Interviewer: The target is a BON domain-containing protein from Curtobacterium: MDTRAPHHEAPSTVRGRLLQAWSAERSLDASTLDATVRDGRVVLTGDVGCHSDRVTAVGLAEQAAPGLAVENRIVVRGYDCDPDETDAAVTARVTNGITLAVPTAAVAPRVLDHVVTLSGAVGSDADRRSVHAAAARCPGVHFVVDLLVVT

The starting minibinder is: SIERLEAELREYLLALADMKSGLSRREAVAARYVLATMLKAVEEGESWEEVREKGFEAAEEKAEDFGVDAEVLKRVVEEVLRRAR

The two are predicted to dock like this:
């Protein structure tokens, strides 16, 4: 075992402990999660279904790799979103998706931290559902706050 | 009334979308999940007490999820309920 200090462990041992911690967490779908341990760092990759799962996965990794810098590259599944993507980029994507799905909708989505707020009026319940679904399926969207009204 | 609660939830959620609440960024994100949960319960016809209970439950859950003070989120729930009475 190649260790140089009491809190340094072999990369394969750290990775093994981390993968075990993820697999033991019942609330976490860890099927795509992985860790690369090198140069005193742990790089986390893969995807999870929501923001809270990413927080859980990072927390478990920090507990399993004490004394190592943790680099979080885990993606929240929203059609292959980039976790570093700006709210402006997500807003543009959501706006385009809504326009393609319901061209007559006059809805200006507001995006803050990957949460989309939909407000305005639509002509039918079907249009409301279509606008909501278009926003929800856009990459980079973690949650939709639907404030639409049907007039 | 439950109709007034719906209106207050919608107003608060709009304010949070523009960061007009005085909450930190992480608190505002968590509060949006909490209040949206309450709004969905209202739209599904749940009673005032059921909506209130879901609001406080979500506040505790989301405080843990986002690493924010649960009392901040509970105060948001209390404020919306108070405005709606």
């Amino acid at each position: 075992m190649d260790t140089r200090a009491p809190h340094h462990e072999a990369p394969s041992t750290v990775r093994g402990r981390l993968l075990q911690a993820w697999s033991a967490e019942r609330s976490l779908d860890a099927s795509t999660l992985d860790a690369t341990v090198r140069d005193g760092r742990v790089v986390l990759t893969g995807d999870v279904g929501c923001h809270s799962d990413r927080v859980t996965a990072v927390g478990l990794a920090e507990q399993a790799a004490p004394g190592l810098a943790v680099e979080n590259r885990i993606v929240v599944r929203g059609y292959d979103c980039d976790p570093d993507e700006t709210d402006a980029a997500v807003t543009a994507r959501v706006t385009n998706g809504i326009t393609l799905a319901v061209p007559t909708a006059a809805v200006a989505p507001r995006v803050l931290d990957h949460v989309v707020t939909l407000s305005g009026a639509v002509g039918s319940d079907a249009d409301r559902r279509s606008v909501h679904a278009a926003a929800a399926r856009c990459p980079g969207v973690h949650f939709v706050v639907d404030l639409l009204v049907v007039t | 009334s439950i109709e007034r609660l719906e209106a207050e939830l919608r107003e608060y959620l709009l304010a949070l979308a523009d960061m007009k609440s005085g909450l930190s960024r992480r608190e505002a994100v968590a509060a949006r999940y909490v209040l949206a949960t309450m709004l969905k319960a209202v739209e599904e016809g749940e009673s005032w007490e059921e909506v209130r209970e879901k609001g406080f439950e979500a506040a505790e859950e989301k405080a843990e999820d986002f690493g924010v003070d649960a009392e901040v989120l509970k105060r948001v729930v209390e404020e919306v309920l108070r405005r709606a009475r």

Designer: Nothing here is measured in a lab; every structure and outcome is a computed prediction.

Interviewer: Would E43R hurt the binder's grip on the target?

Designer: Yes, predicted binding weakens. Glu43, on the binder's second helix, forms a salt bridge with target Arg128. Arginine probably brings repulsion instead, and the variant cannot be placed reliably.

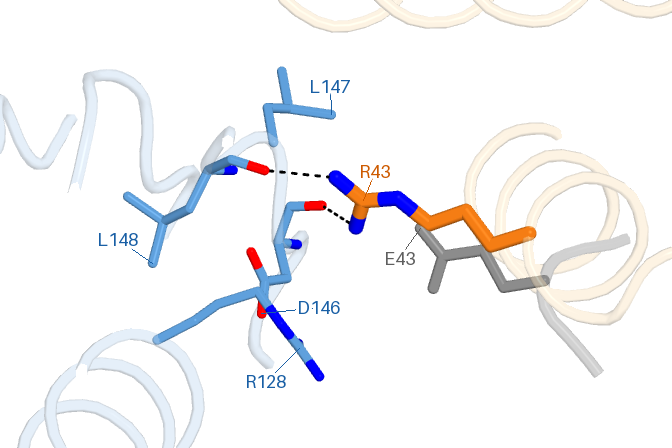
E43R by target Arg128 and Asp146, with the old side chain gray, the new orange and target residues blue, as in all close-ups. The close-ups each come from a single predicted structure, whose polar contacts are dashed; the discussion ignores those that don't recur across predictions.

Interviewer: Does the binder attach better after D18N, R32N and E43G together?

Designer: Yes, it is predicted to, and this becomes the running best. On the first helix, Asn18 trades a salt bridge with target Arg110 for a hydrogen bond. On the second, Asn32 loses a hydrogen bond to target Leu112's backbone but rests against Val145 as well as Val115. Gly43 gives up the Arg128 bridge, which seems dispensable. No single substitution can take the credit.

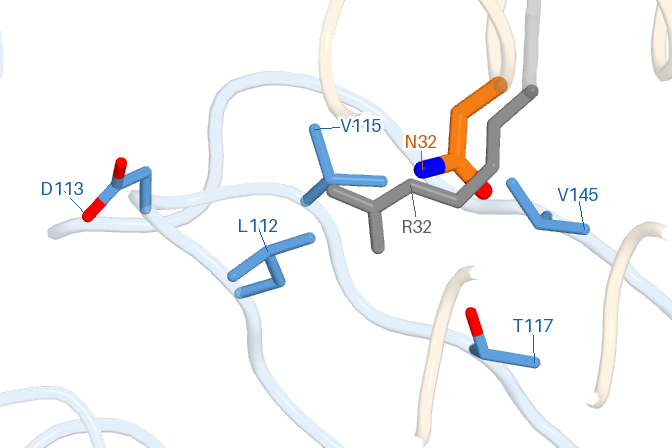
R32N among target Leu112, Val115 and Val145.

Interviewer: How do N18I and L39I alter recognition of the target?

Designer: Predicted recognition worsens sharply, with no trustworthy pose. Isoleucine cannot supply Asn18's hydrogen bond to target Arg110, while Leu39, on the second helix, only grazes target Asp146 and Leu147. Either substitution could be responsible.

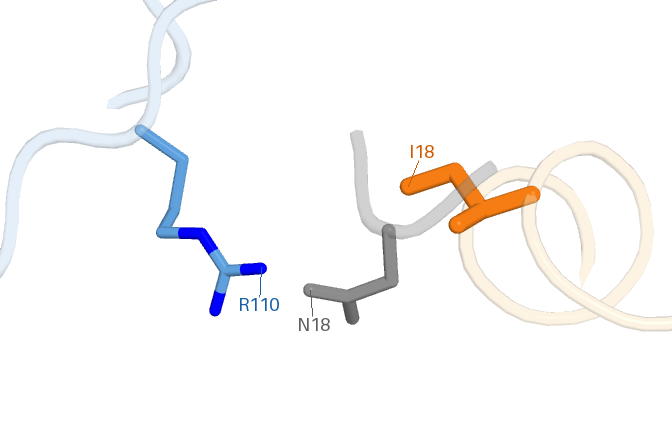
N18I overlaid on the earlier pose, by target Arg110.

Interviewer: Following L16M and A28L, how does the binder compare with the running best?

Designer: It is predicted to bind far worse. Both positions lightly brush target Leu112. Met16 still does, but Leu28 presses against it and the binder moves, so extra bulk may be displacing it.

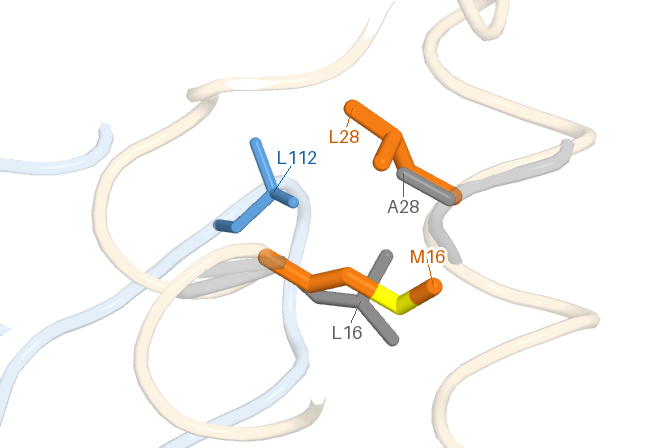
A28L and L16M by target Leu112, with the old binder overlaid on the new pose.

Interviewer: Would R25H hurt the grip?

Designer: Yes, modelled binding weakens. Arg25, on the second helix, forms salt bridges with target Asp87 and Asp113. Histidine, shorter and mostly uncharged, keeps the contact with target Leu112 but loses both bridges, a likely cause, and the binder repositions.

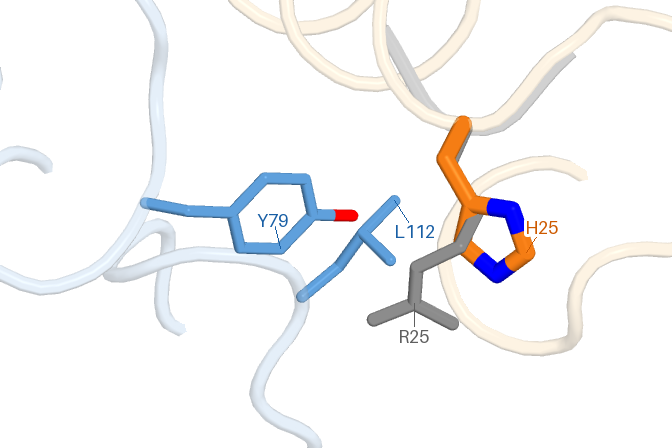
R25H near target Tyr79 and Leu112, with the old binder overlaid on the new pose.

Interviewer: Does it attach better after N18P?

Designer: No, far less well in the prediction, and its placement becomes uncertain. Proline removes the hydrogen bond to target Arg110 and may also distort the end of the first helix.

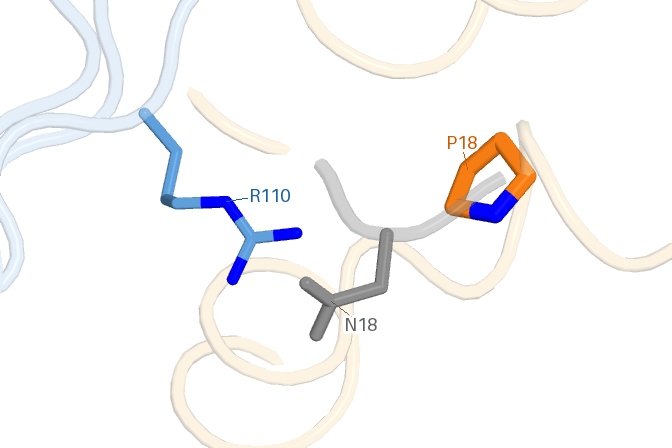
N18P overlaid on the earlier pose, by target Arg110.

Interviewer: How does L13F alter recognition?

Designer: Predicted recognition is much worse, with no dependable pose. Leu13, on the first helix, nestles against target Val145 and Leu147. Phenylalanine is hydrophobic too, so its larger, rigid ring is probably the trouble.

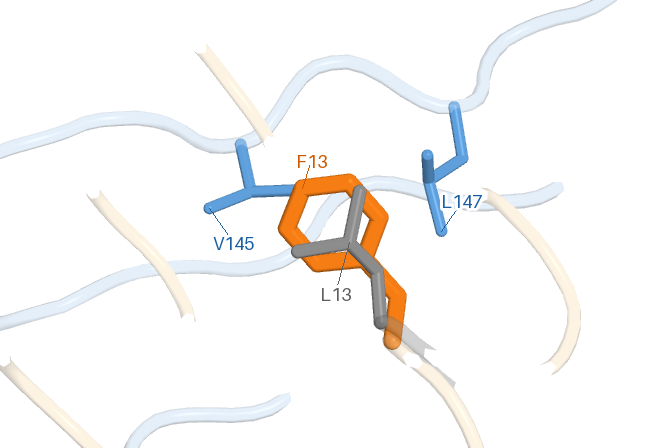
L13F overlaid on the earlier pose, by target Val145 and Leu147.

Interviewer: Following N32F, how does the binder compare?

Designer: It is expected to bind far worse, and no convincing complex emerges. Asn32 lies against Val115 and Val145 on the target's strands, where a broad aromatic ring may not fit.

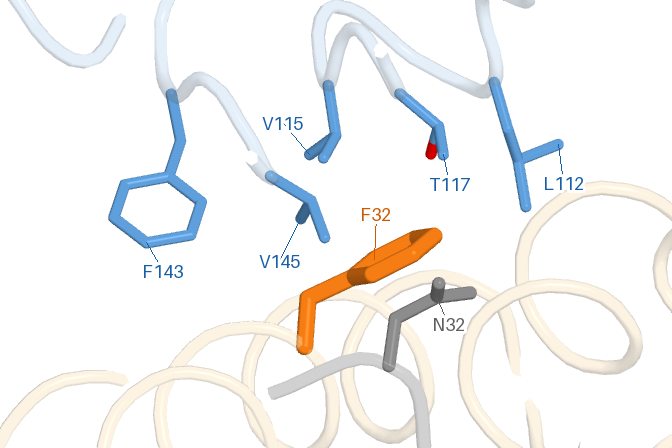
N32F among target Val115, Phe143 and Val145.

Interviewer: Would L13K with A36L hurt the grip?

Designer: Yes, predicted binding falls steeply, leaving no reliable pose. Lys13 would bring a charge to the target's hydrophobic Val145 and Leu147. Leu36 adds bulk where the second helix's small alanine meets target Phe143. Either could explain it.

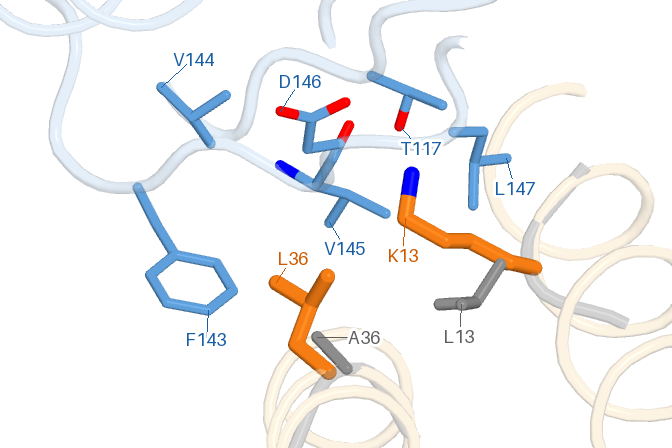
A36L and L13K overlaid on the earlier pose, by target Phe143, Val145 and Leu147.

Interviewer: Does it attach better after D65E?

Designer: Yes, predicted attachment improves, making this the running best. Neither side chain at this third-helix position makes lasting contact with the target. The binder settles a little differently, but the contacts don't explain the gain.

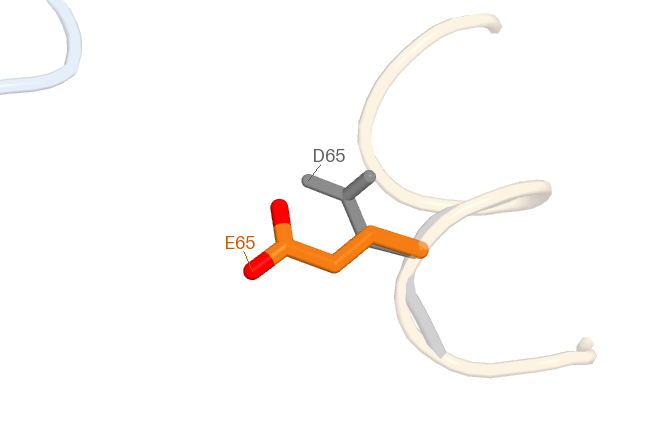
D65E, with the old binder overlaid on the new pose and no target residue close enough to draw.

Interviewer: How do E61K and F66H alter recognition?

Designer: Predicted recognition is about the same, so neither is kept. Both third-helix positions lack consistent target contacts before and after, which may be why even a charge reversal is tolerated.

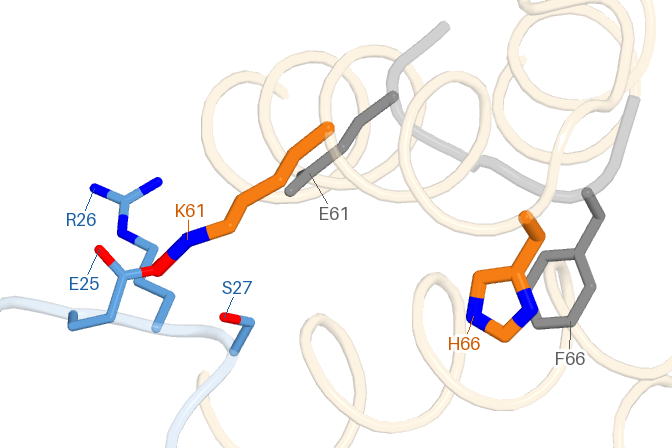
E61K and F66H, with target Glu25, Arg26 and Ser27.

Interviewer: Following V29L and E57Q, how does the binder compare?

Designer: It is predicted to bind worse. On the second helix, Val29 touches target Leu112 and Asp113, whereas Leu29 touches Asp113 and Val115. Losing Leu112 may matter, though Gln57, which like Glu57 stays off the target, cannot be ruled out.

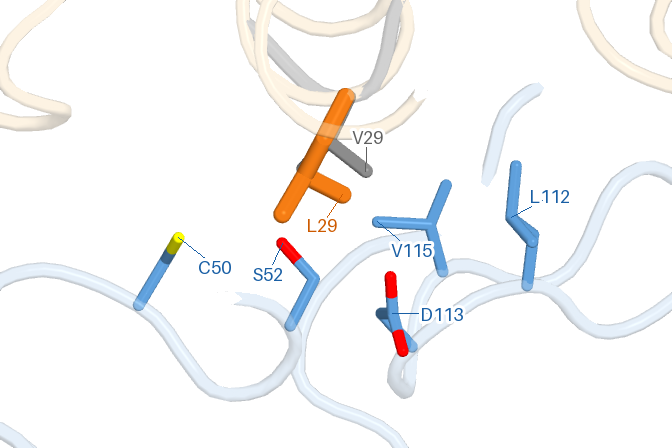
V29L by target Leu112, Asp113 and Val115, with the old binder overlaid on the new pose.

Interviewer: Would L13W, M19K and R25K hurt the grip?

Designer: Yes, severely in the prediction, with no credible placement. Trp13 probably crowds target Val145 and Leu147. Lys19 puts a charge where the binder's loop methionine meets target Leu112. Lys25 stays positive but may not reproduce arginine's bridge to target Asp87. Their effects cannot be separated.

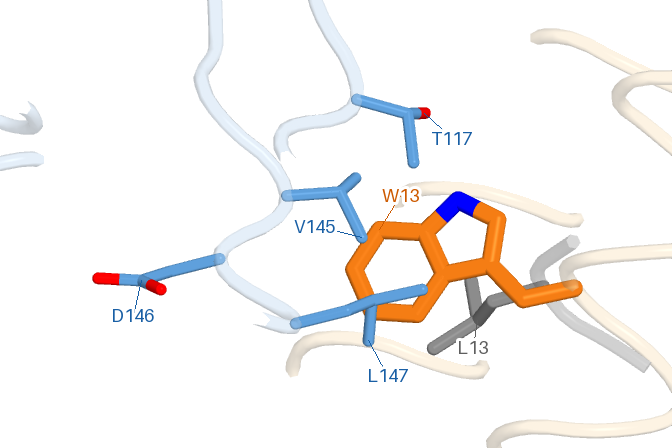
L13W overlaid on the earlier pose, by target Val145 and Leu147.

Interviewer: Does it attach better after A36E?

Designer: No, predicted attachment is far poorer and the pose is unresolved. Ala36 sits against target Phe143, where a longer, charged side chain probably suits neither the space nor the chemistry.

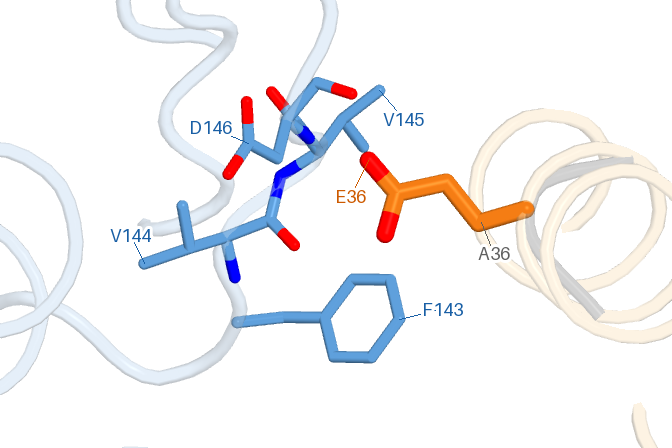
A36E overlaid on the earlier pose, by target Phe143 and Val145.

Interviewer: How do L14V, A36Y and E61Y alter recognition?

Designer: Predicted recognition worsens greatly, and the binder lands in another position. Residue 14 leaves target Leu147 for Arg73. Tyr36 abandons target Phe143, hydrogen-bonding to Asp47 and touching Val75 and Arg77, while Tyr61 stays clear. Bulk at 36 is again a suspect, though not isolated here.

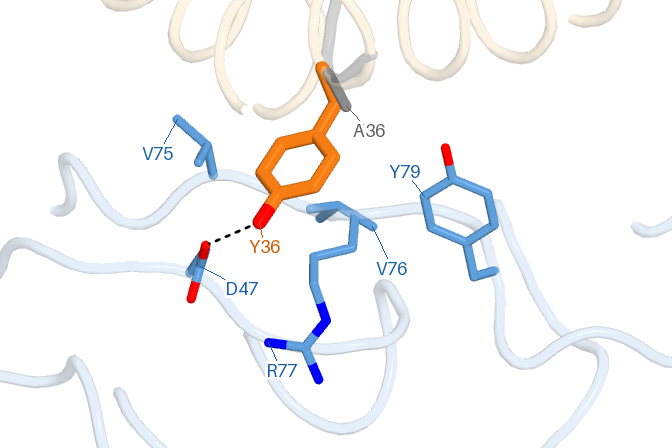
A36Y by target Asp47, Val75 and Arg77, with the old binder overlaid on the new pose.

Interviewer: Following N32I and F66H, how does the binder compare?

Designer: It is predicted to bind better and becomes the running best. Asn32 rests against target Val115 and Val145; Ile32 only skims those and Leu112, though its compact, nonpolar side chain may suit them better. His66 stays off the target. The neutral trial containing F66H points toward Ile32, but that trial also included E61K, so credit remains uncertain.

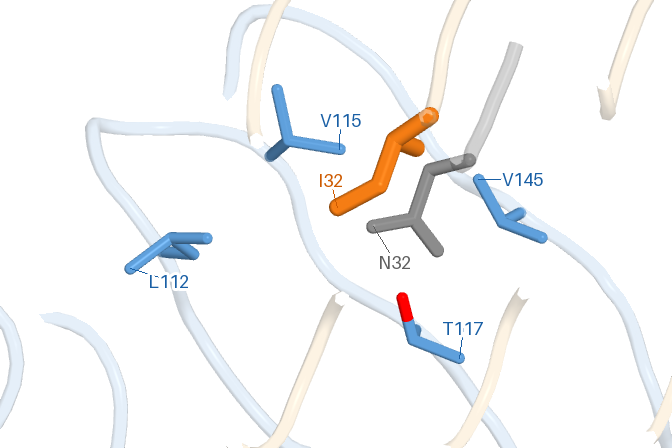
N32I among target Leu112, Val115 and Val145.

Interviewer: Would W48V hurt the grip?

Designer: No, predicted binding holds steady, and the running best stays. Neither residue at this third-helix position engages the target, although binder Val29 loses its contact with target Asp113.

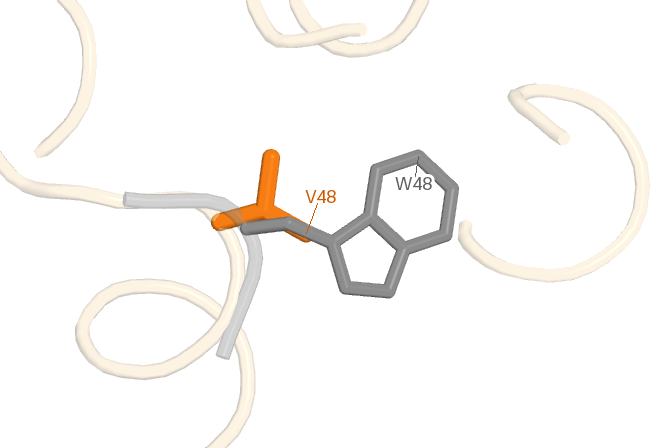
W48V, with no target residue close enough to draw.

Interviewer: Does it attach better after R10E?

Designer: No, it is expected to attach far less well, with no secure pose. Arg10, on the first helix, lies along target Leu147 and hydrogen-bonds to its backbone. Glutamate is shorter and cannot donate that bond, which probably explains the loss.

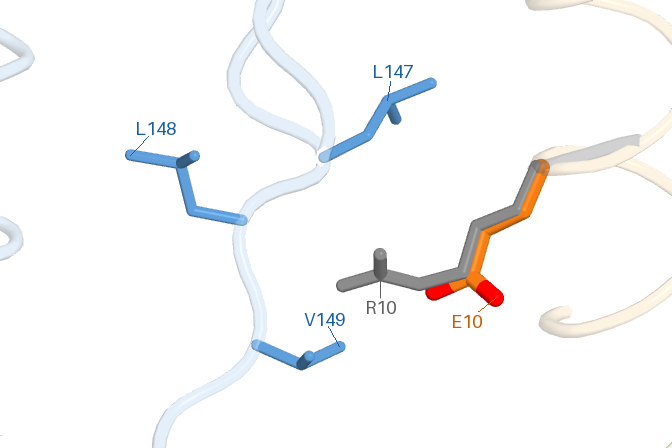
R10E overlaid on the earlier pose, by target Leu147, Leu148 and Val149.

Interviewer: How do A17M and K40V alter recognition?

Designer: Predicted recognition is far worse. Ala17, on the first helix, fits against target Arg110 and Thr117. Methionine also reaches Val111 and Leu112, but may crowd a close fit. Position 40 has no persistent target contact either way, though valine could unsettle the second helix.

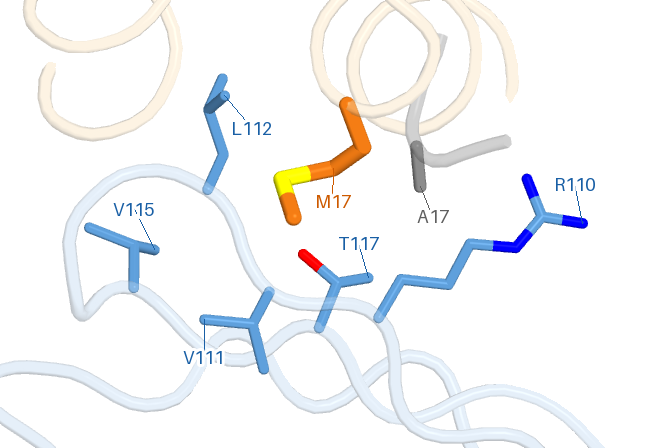
A17M among target Arg110, Val111, Leu112 and Thr117.

Interviewer: Which design is best overall?

Designer: The one carrying D18N, R32I, E43G, D65E and F66H, predicted to bind far better than the start, with a confidently modelled interface: SIERLEAELREYLLALANMKSGLSRREAVAAIYVLATMLKAVGEGESWEEVREKGFEAAEEKAEEHGVDAEVLKRVVEEVLRRAR

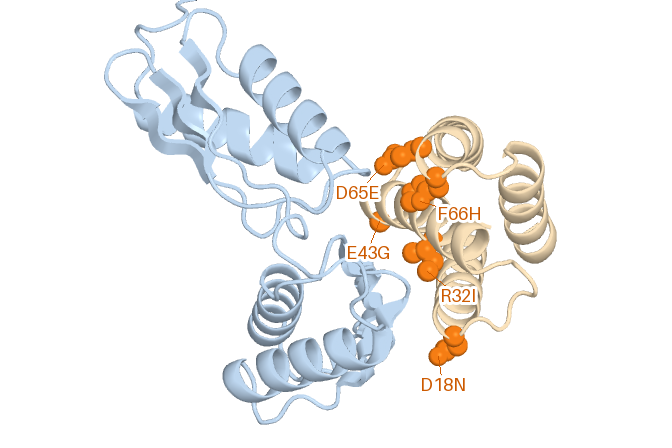
The final complex, target pale blue and binder pale orange, with side chains that differ from the start as orange spheres.

Interviewer: What does this target want from a binder?

Designer: The predictions favor two helices fitted closely against a largely hydrophobic surface. That means leucine at binder position 13 against target Val145 and Leu147, and alanines at 17 and 36 against Thr117 and Phe143. Binder Met19 and Val29 cover target Leu112, Tyr33 meets Val115 and Phe143, and isoleucine suits position 32.

They also favor polar anchors: binder Arg10 to target Leu147's backbone, Asn18 to Arg110, and Arg25 to Asp87.

They argue against aromatic rings at binder positions 13 and 32, glutamate at 10 or 36, proline at 18, histidine at 25 and arginine at 43. Extra bulk at 17, 28, 29 and 36 also looks unfavorable, although that evidence comes mostly from combined substitutions.